# Nanobody replacements against catechol 2,3-dioxygenase

The target was catechol 2,3-dioxygenase from Geodermatophilus.

Target sequence: MDVAVVSVPVSDQEAAVRFWTGTAGLQVLADAEFAPGVRWVQVGVLGAATSLSLVTWFERMPPGSLQGVVFEVDDVDAAYARLSAAGLRFEGPLTTEAWGRQAVFRDPDGNGFVLSGRAPR

Starting nanobody, numbered sequentially along its chain: QVQLVESGGGLVQPGGRLRLSCAASGFTGRIYFMQWYRQSPGTERELVAAIMLIFDRTDYGDSVKGRFTISRDNAKTTVYLEMNSLKPEDTATYYCSANSDTRTYWGRGTQVTVSS

This is the structural model for those sequences.
Amino acid sequence: MDVAVVSVPVSDQEAAVRFWTGTAGLQVLADAEFAPGVRWVQVGVLGAATSLSLVTWFERMPPGSLQGVVFEVDDVDAAYARLSAAGLRFEGPLTTEAWGRQAVFRDPDGNGFVLSGRAPR
Amino acid sequence: QVQLVESGGGLVQPGGRLRLSCAASGFTGRIYFMQWYRQSPGTERELVAAIMLIFDRTDYGDSVKGRFTISRDNAKTTVYLEMNSLKPEDTATYYCSANSDTRTYWGRGTQVTVSS
């Protein structure tokens, strides 16, 4: 069993796409009209098992209400530096724990994400 | 190989009813949503109905809202279009589409003719 899609509740899909592709460096994996005024948008890493759907249609998921999605990377220090240089604002510096290093960031609506790397070997 | 096969079209009188089916096969990736489009000669394709298979959300074109219903068979990858109160202006070739793995796939279409 795999997680295929995580729905990220956003208020403005165009702004969210600019954030995820321009600032966060992901790719648009799908961007299609589902119905008049309803846009189906996915962003992610090409070939990865999991993608993000930027959604506007779940009444119980107001924009910004998603928290705790973790992005695991091989070199978290390099990723943190690159993302910071691209304008992504972290909620503090990388912190080091026994299980690894991490920092929190948010999208334009305040949805919360964690950039995480494994502990040094 | 990927296939979408529409069936159930035909000739019907105004006010009549038809049920279209679209059977999907050969997909190796996940199908996120499926749609029905229609097209008359000399016109652009028009969205008729759409269903998000994962979220079970449906939507309809304004001209068919209240008369047409999209649904699916959970045991098979098949979607249906129930068409009620058919009008001559519903005459068109009806196409099924599926969005999967960053691509949109199309069926060959089925003809619906509403005429007295």
């Amino acid at each position: 069993m795999d997680v295929a899609v995580v729905s990220v509740p956003v208020s403005d899909q165009e702004a969210a796409v600019r954030f995820w592709t321009g600032t966060a460096g992901l790719q648009v994996l799908a961007d299609a009209e589902f119905a008049p005024g309803v846009r189906w948008v996915q962003v992610g890493v090409l070939g990865a098992a999991t993608s993000l759907s930027l959604v506007t249609w779940f009444e119980r998921m107001p924009p910004g209400s998603l928290q705790g999605v973790v992005f695991e990377v091989d070199d978290v220090d390099a990723a943190y530096a690159r993302l910071s240089a691209a304008g992504l604002r972290f909620e503090g510096p990388l912190t080091t724990e026994a299980w690894g290093r991490q920092a929190v960031f948010r999208d334009p609506d305040g949805n919360g994400f964690v950039l995480s790397g494994r502990a040094p070997r | 190989q990927v296939q979408l096969v529409e069936s159930g079209g035909g000739l019907v009188q105004p006010g009549g009813r038809l049920r279209l089916s679209c059977a999907a096969s050969g997909f190796t990736g996940r199908i996120y949503f499926m749609q029905w489009y229609r097209q008359s000669p000399g016109t652009e394709r028009e969205l008729v109905a759409a269903i998000m298979l994962i979220f079970d959300r449906t939507d309809y074109g304004d001209s068919v809202k209240g008369r047409f219903t999209i649904s699916r068979d959970n045991a098979k990858t098949t979607v249906y279009l129930e068409m009620n109160s058919l009008k001559p202006e519903d005459t068109a070739t009806y196409y099924c589409s599926a969005n999967s793995d960053t691509r949109t796939y199309w069926g060959r279409g089925t003809q619906v003719t509403v005429s007295s």

All structures and binding changes below were predicted by computation, and none was confirmed by measurement.

## The CDR loops and the target's strands

Step 1 made the CDR1 replacements R30Y and Q35M, and predicted binding was severely impaired. R30 had rested against target A4, while Q35 had hydrogen-bonded to the backbone of target E33 and F34. Methionine lacks the amide for those bonds, a plausible cost, but the variant could not be placed reliably.

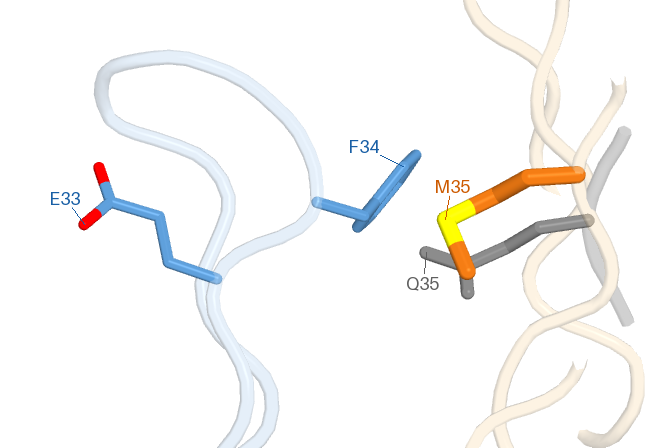
Q35M beside target E33 and F34, with the old side chain gray, the new one orange and target residues blue. Only one of the repeated predictions is pictured each time, with dashes for its possible hydrogen bonds; the description keeps to bonds found in a majority of the models.

Step 2 assessed A50L with T102L, and modeled binding was far weaker than the working design's. A50 in CDR2 had met target F34, and T102 in CDR3 had met target L29. Leucine may have overfilled the alanine's space, although no dependable complex emerged to show it.

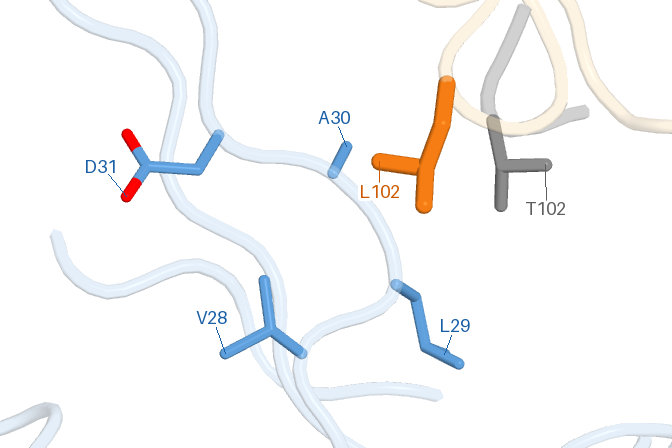
T102L near target V28, L29, A30 and D31.

With I51V and T102V in step 3, the computed interaction was essentially undisturbed. CDR2 position 51 only grazed target F34 with either side chain, and V102 lost steady contact with target L29. That contact seemed dispensable, and the starting sequence remained the working design.

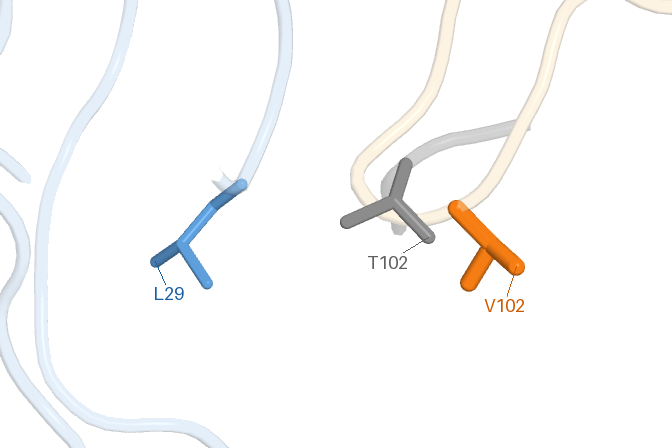
T102V near target L29.

In step 4, the F33Q and M52L variant lost much of its predicted strength. F33 in CDR1 had lain against target F34 and W40, and M52 in CDR2 against both of those and target W57. No trustworthy arrangement emerged, perhaps because both replacements disturbed the fit to these aromatic rings.

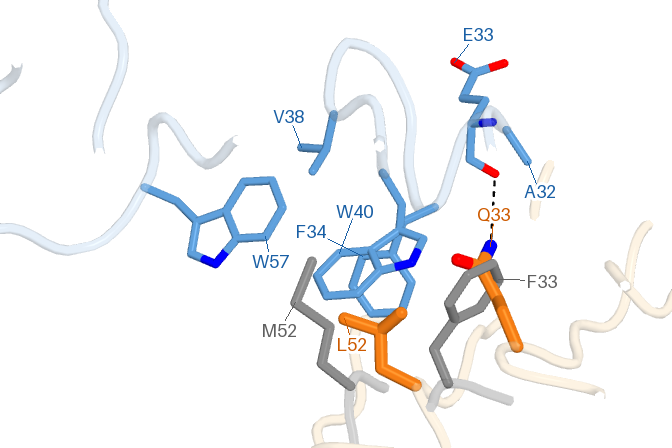
M52L and F33Q among target F34, V38, W40 and W57.

Step 5 modeled R30L with F33E, which appeared to impair binding greatly. The variant found no reliable position on the target. Glutamate probably made a poor partner for the nonpolar faces of target F34 and W40, though the change beside target A4 could also have contributed.

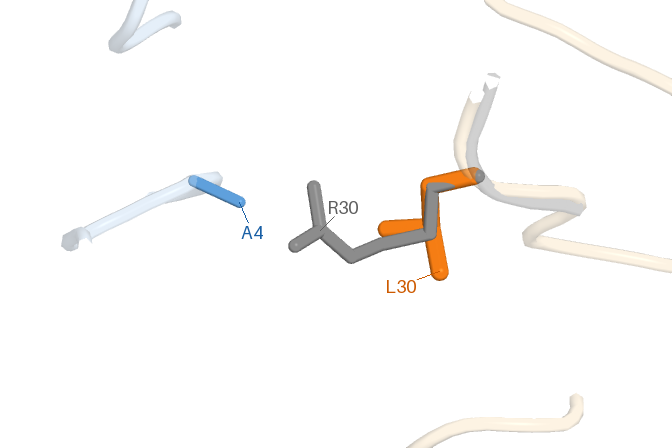
R30L near target A4, with the variant laid onto the earlier design's pose.

For F33V and A50V in step 6, predicted binding was again badly impaired, and the binding mode was unresolved. Both positions had touched target F34. Valine shortened one side chain and enlarged the other, suggesting that nonpolar character was insufficient without the appropriate shape.

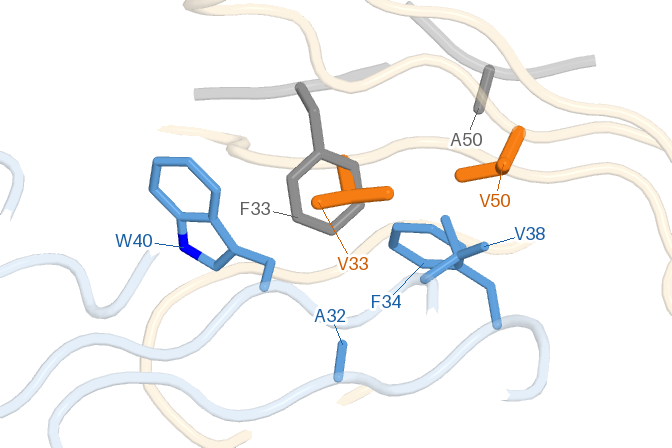
F33V and A50V near target A32, F34, V38 and W40.

## Around target W40 and L29

Step 7 assessed Y32N with T102S, and computed binding was stronger than the working design's. In CDR1, Y32 had reached target V5, W40 and Q42, whereas N32 touched only W40. S102 hydrogen-bonded to the backbone of target L29, where threonine had simply made contact, and binder R57 left target V38. The new bond may have helped, but neither replacement was isolated. Both entered the working design.

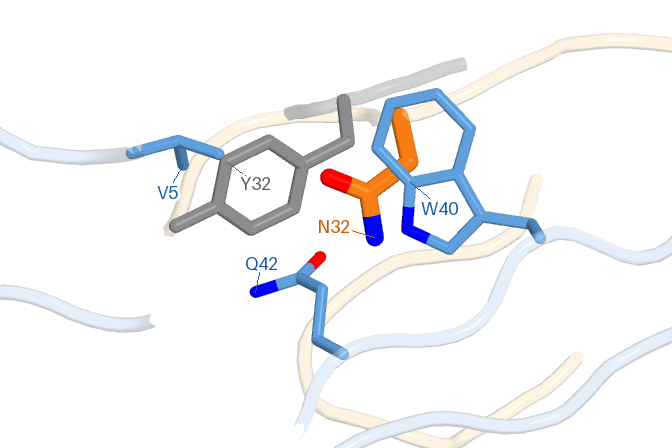
Y32N beside target V5, W40 and Q42.

After F33Y and S102Y in step 8, the predicted interaction was about the same. Y33 kept target F34 and W40 but lost A32. Y102 traded the backbone bond for contact with target L29 and Q42, and binder R57 and D59 shifted their contacts. An aromatic ring thus seemed adequate at position 33, but neither replacement was kept.

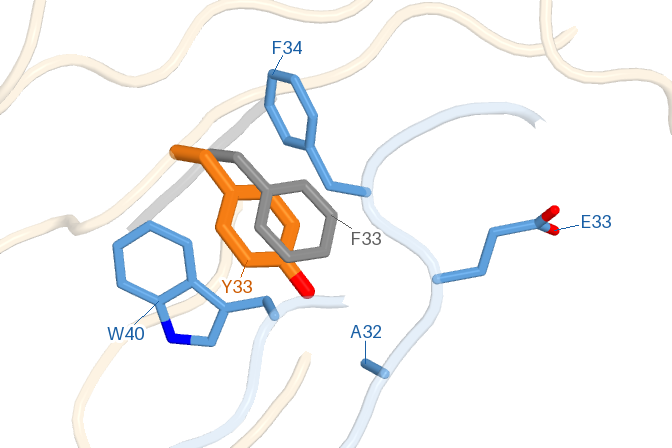
F33Y beside target A32, E33, F34 and W40.

The N32P and F55L variant of step 9 lost modeled strength against the working design. P32 still touched target W40, and binder R30 regained target A4. In CDR2, F55 had spanned target W40, W57 and F58, while leucine reached only F58. Either that reduced coverage or proline's constraint on the loop could have been responsible.

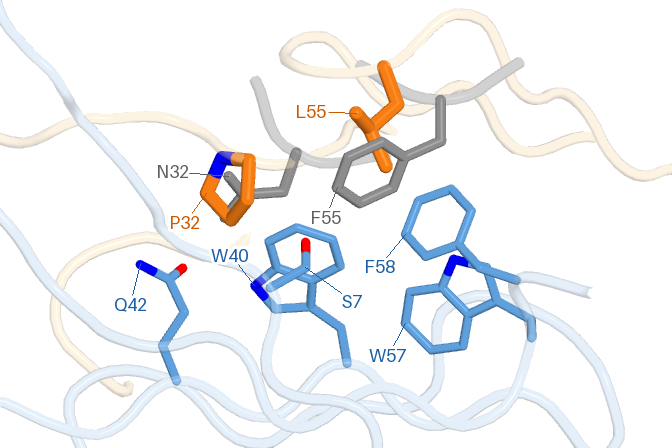
F55L and N32P near target W40, Q42, W57 and F58.

Step 10 modeled F55S with S102N, which appeared to leave binding roughly unaffected. S55 also touched only target F58, and N102 exchanged the bond to target L29 for contact with target A30. Neither the ring nor the bond therefore looked essential, which cast suspicion on the proline in step 9. The working design stayed as it was.

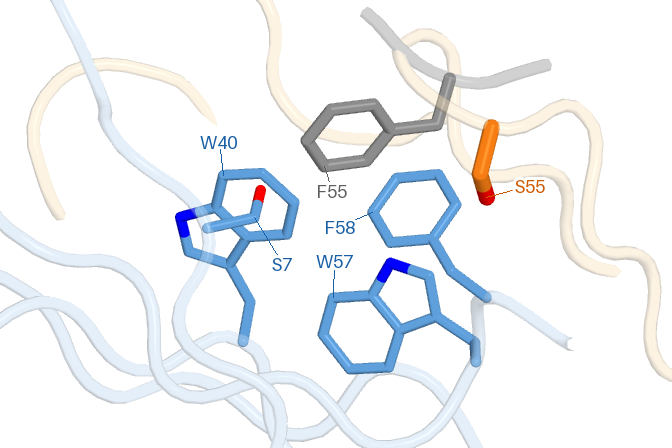
F55S near target S7, W40, W57 and F58.

## CDR2 and the target's F34 to P36 turn

In step 11, the CDR2 replacements T58M and D59F improved predicted binding. Position 58 had no lasting target contact before or after. D59 had touched only target A35, but F59 covered F34, A35 and P36, a nonpolar patch likely to suit a ring better than a carboxylate. Binder R57 also left target F34 and hydrogen-bonded to the backbone of target W57. Both replacements were carried forward, with F59 the likelier contributor.

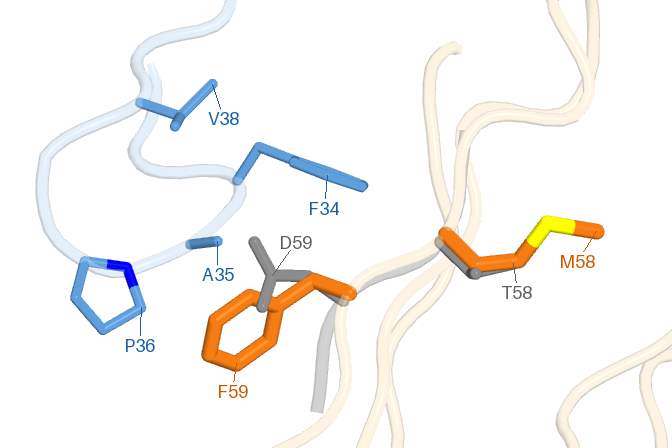
D59F and T58M near target F34, A35, P36 and V38.

Step 12 assessed A50V with F55N, and computed binding was far weaker than the working design's, with no credible placement. Because serine had been tolerated at position 55, suspicion fell on valine crowding target F34. Every enlargement of A50 had accompanied such a loss, though never as a lone replacement.

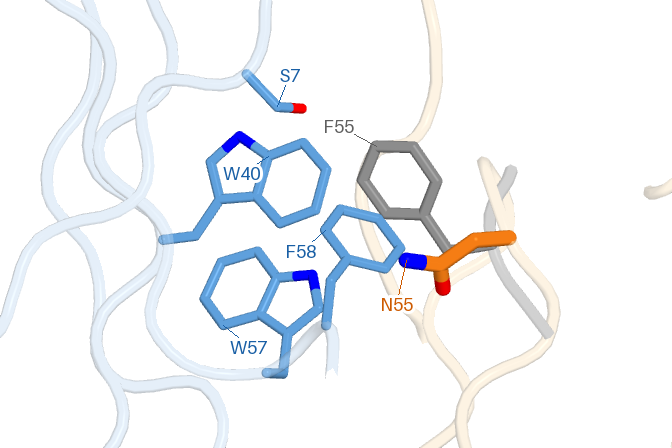
F55N near target W40, W57 and F58, with the variant laid onto the earlier design's pose.

With F33Q and F59Y in step 13, the predicted interaction was undermined. Y59 preserved the phenylalanine's contacts. Q33 kept target F34 and hydrogen-bonded to the backbone of target E33, but lost A32 and W40. Binder N99 picked up target A32, while binder Q35 lost its bond to target F34. The new polar contact apparently did not compensate.

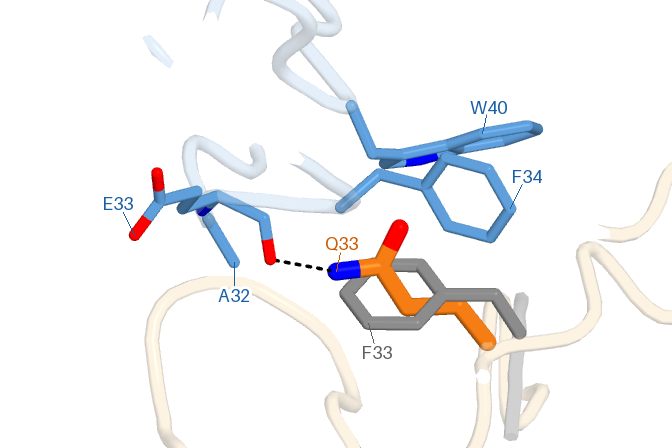
F33Q beside target A32, E33, F34 and W40.

The F33P and M52E variant of step 14 lost a great deal of computed strength. P33 kept target A32 and W40 but lost E33 and F34, while E52 lost target W57 and set a charge against F34 and W40. Binder I54, R57 and N99 gained contacts, but L47 and F55 lost some, and Q35 lost its bond to target F34. The aromatic center seemed poorly served by this pair.

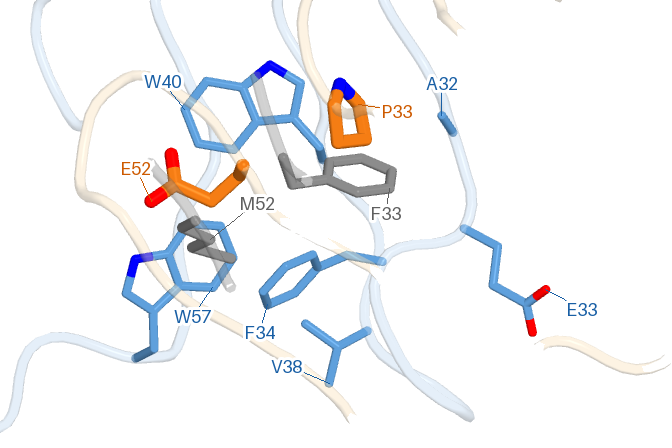
F33P and M52E among target A32, F34, W40 and W57.

Step 15 modeled the reversions N32Y and F59D, which appeared to impair binding. Y32 regained target V5 and Q42, but D59 missed target P36, and binder R57 lost its backbone bond to target W57. The tyrosine's wider reach evidently brought no net benefit in this pairing, consistent with the earlier gains coming partly from N32, F59 or both.

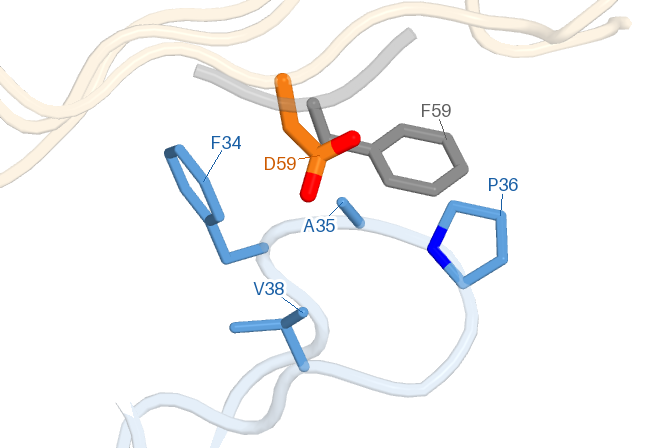
F59D beside target F34, A35, P36 and V38.

## CDR3 and the strand from target L29 to A32

In step 16, R57N and N99F improved predicted binding. In CDR2, N57 preserved both the contact and the backbone bond with target W57. In CDR3, N99 had only brushed target A32 and W40, whereas F99 settled against A30, A32 and W40. Filling that nonpolar site probably outweighed binder F55 leaving target W57 and binder F59 leaving target F34. Both replacements joined the working design.

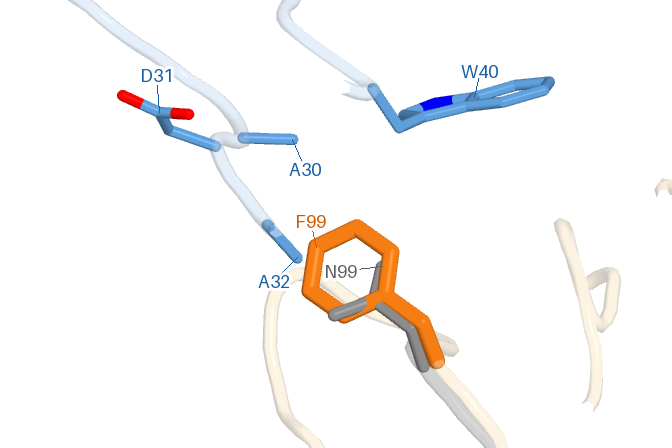
N99F beside target A30, D31, A32 and W40.

Step 17 assessed F33I with S102W, and modeled binding was far weaker than the working design's. I33 kept target F34 and W40 but lost A32. W102 touched target L29 and A30 without the backbone bond, and binder F59 regained target F34. Similar losses had been tolerated in step 8, so the contacts did not explain the drop. The missing ring at position 33 or tryptophan's bulk may have mattered.

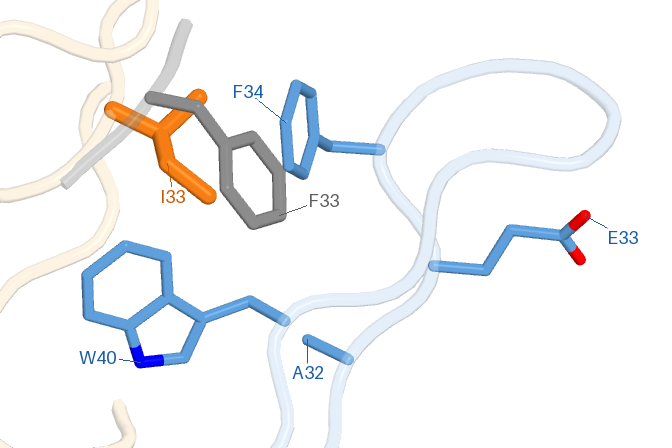
F33I beside target A32, E33, F34 and W40.

## The whole interface

The best design came from step 16 and carried Y32N, R57N, T58M, D59F, N99F and T102S. Its interface was modeled with confidence, and its predicted binding far exceeded that of the start.

Final sequence: QVQLVESGGGLVQPGGRLRLSCAASGFTGRINFMQWYRQSPGTERELVAAIMLIFDNMFYGDSVKGRFTISRDNAKTTVYLEMNSLKPEDTATYYCSAFSDSRTYWGRGTQVTVSS

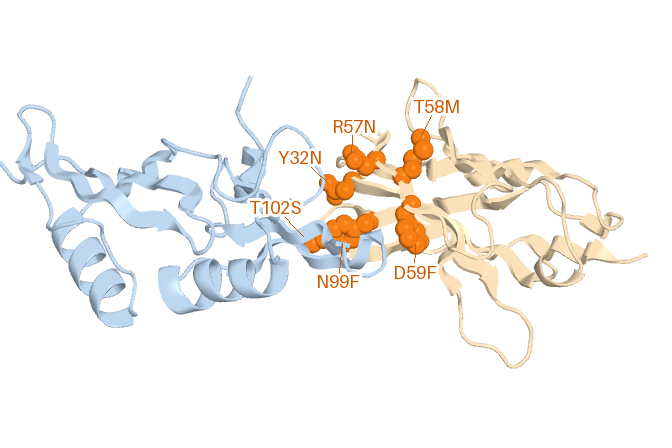
The final complex, with the target pale blue, the binder pale orange and side chains that differ from the start as orange spheres.

The predictions favored a close nonpolar fit around target F34 and W40, supplied by an aromatic ring at binder position 33, a small alanine at 50 and a flexible methionine at 52. They also favored phenylalanine at 59 over target A35 and P36, and at 99 against target A30, A32 and W40.

Around that center, the preferred design used polar side chains to reach the target's backbone: Q35 to E33 and F34, N57 to W57, and S102 to L29. Asparagine sufficed at binder position 32, while positions 55 and 102 accepted some variety.

The predictions argued against nonaromatic residues at binder position 33, larger residues at 50, a carboxylate at 52 or 59, and possibly proline at 32 or loss of the Q35 amide. Because every step paired its replacements, these individual preferences remained inferences.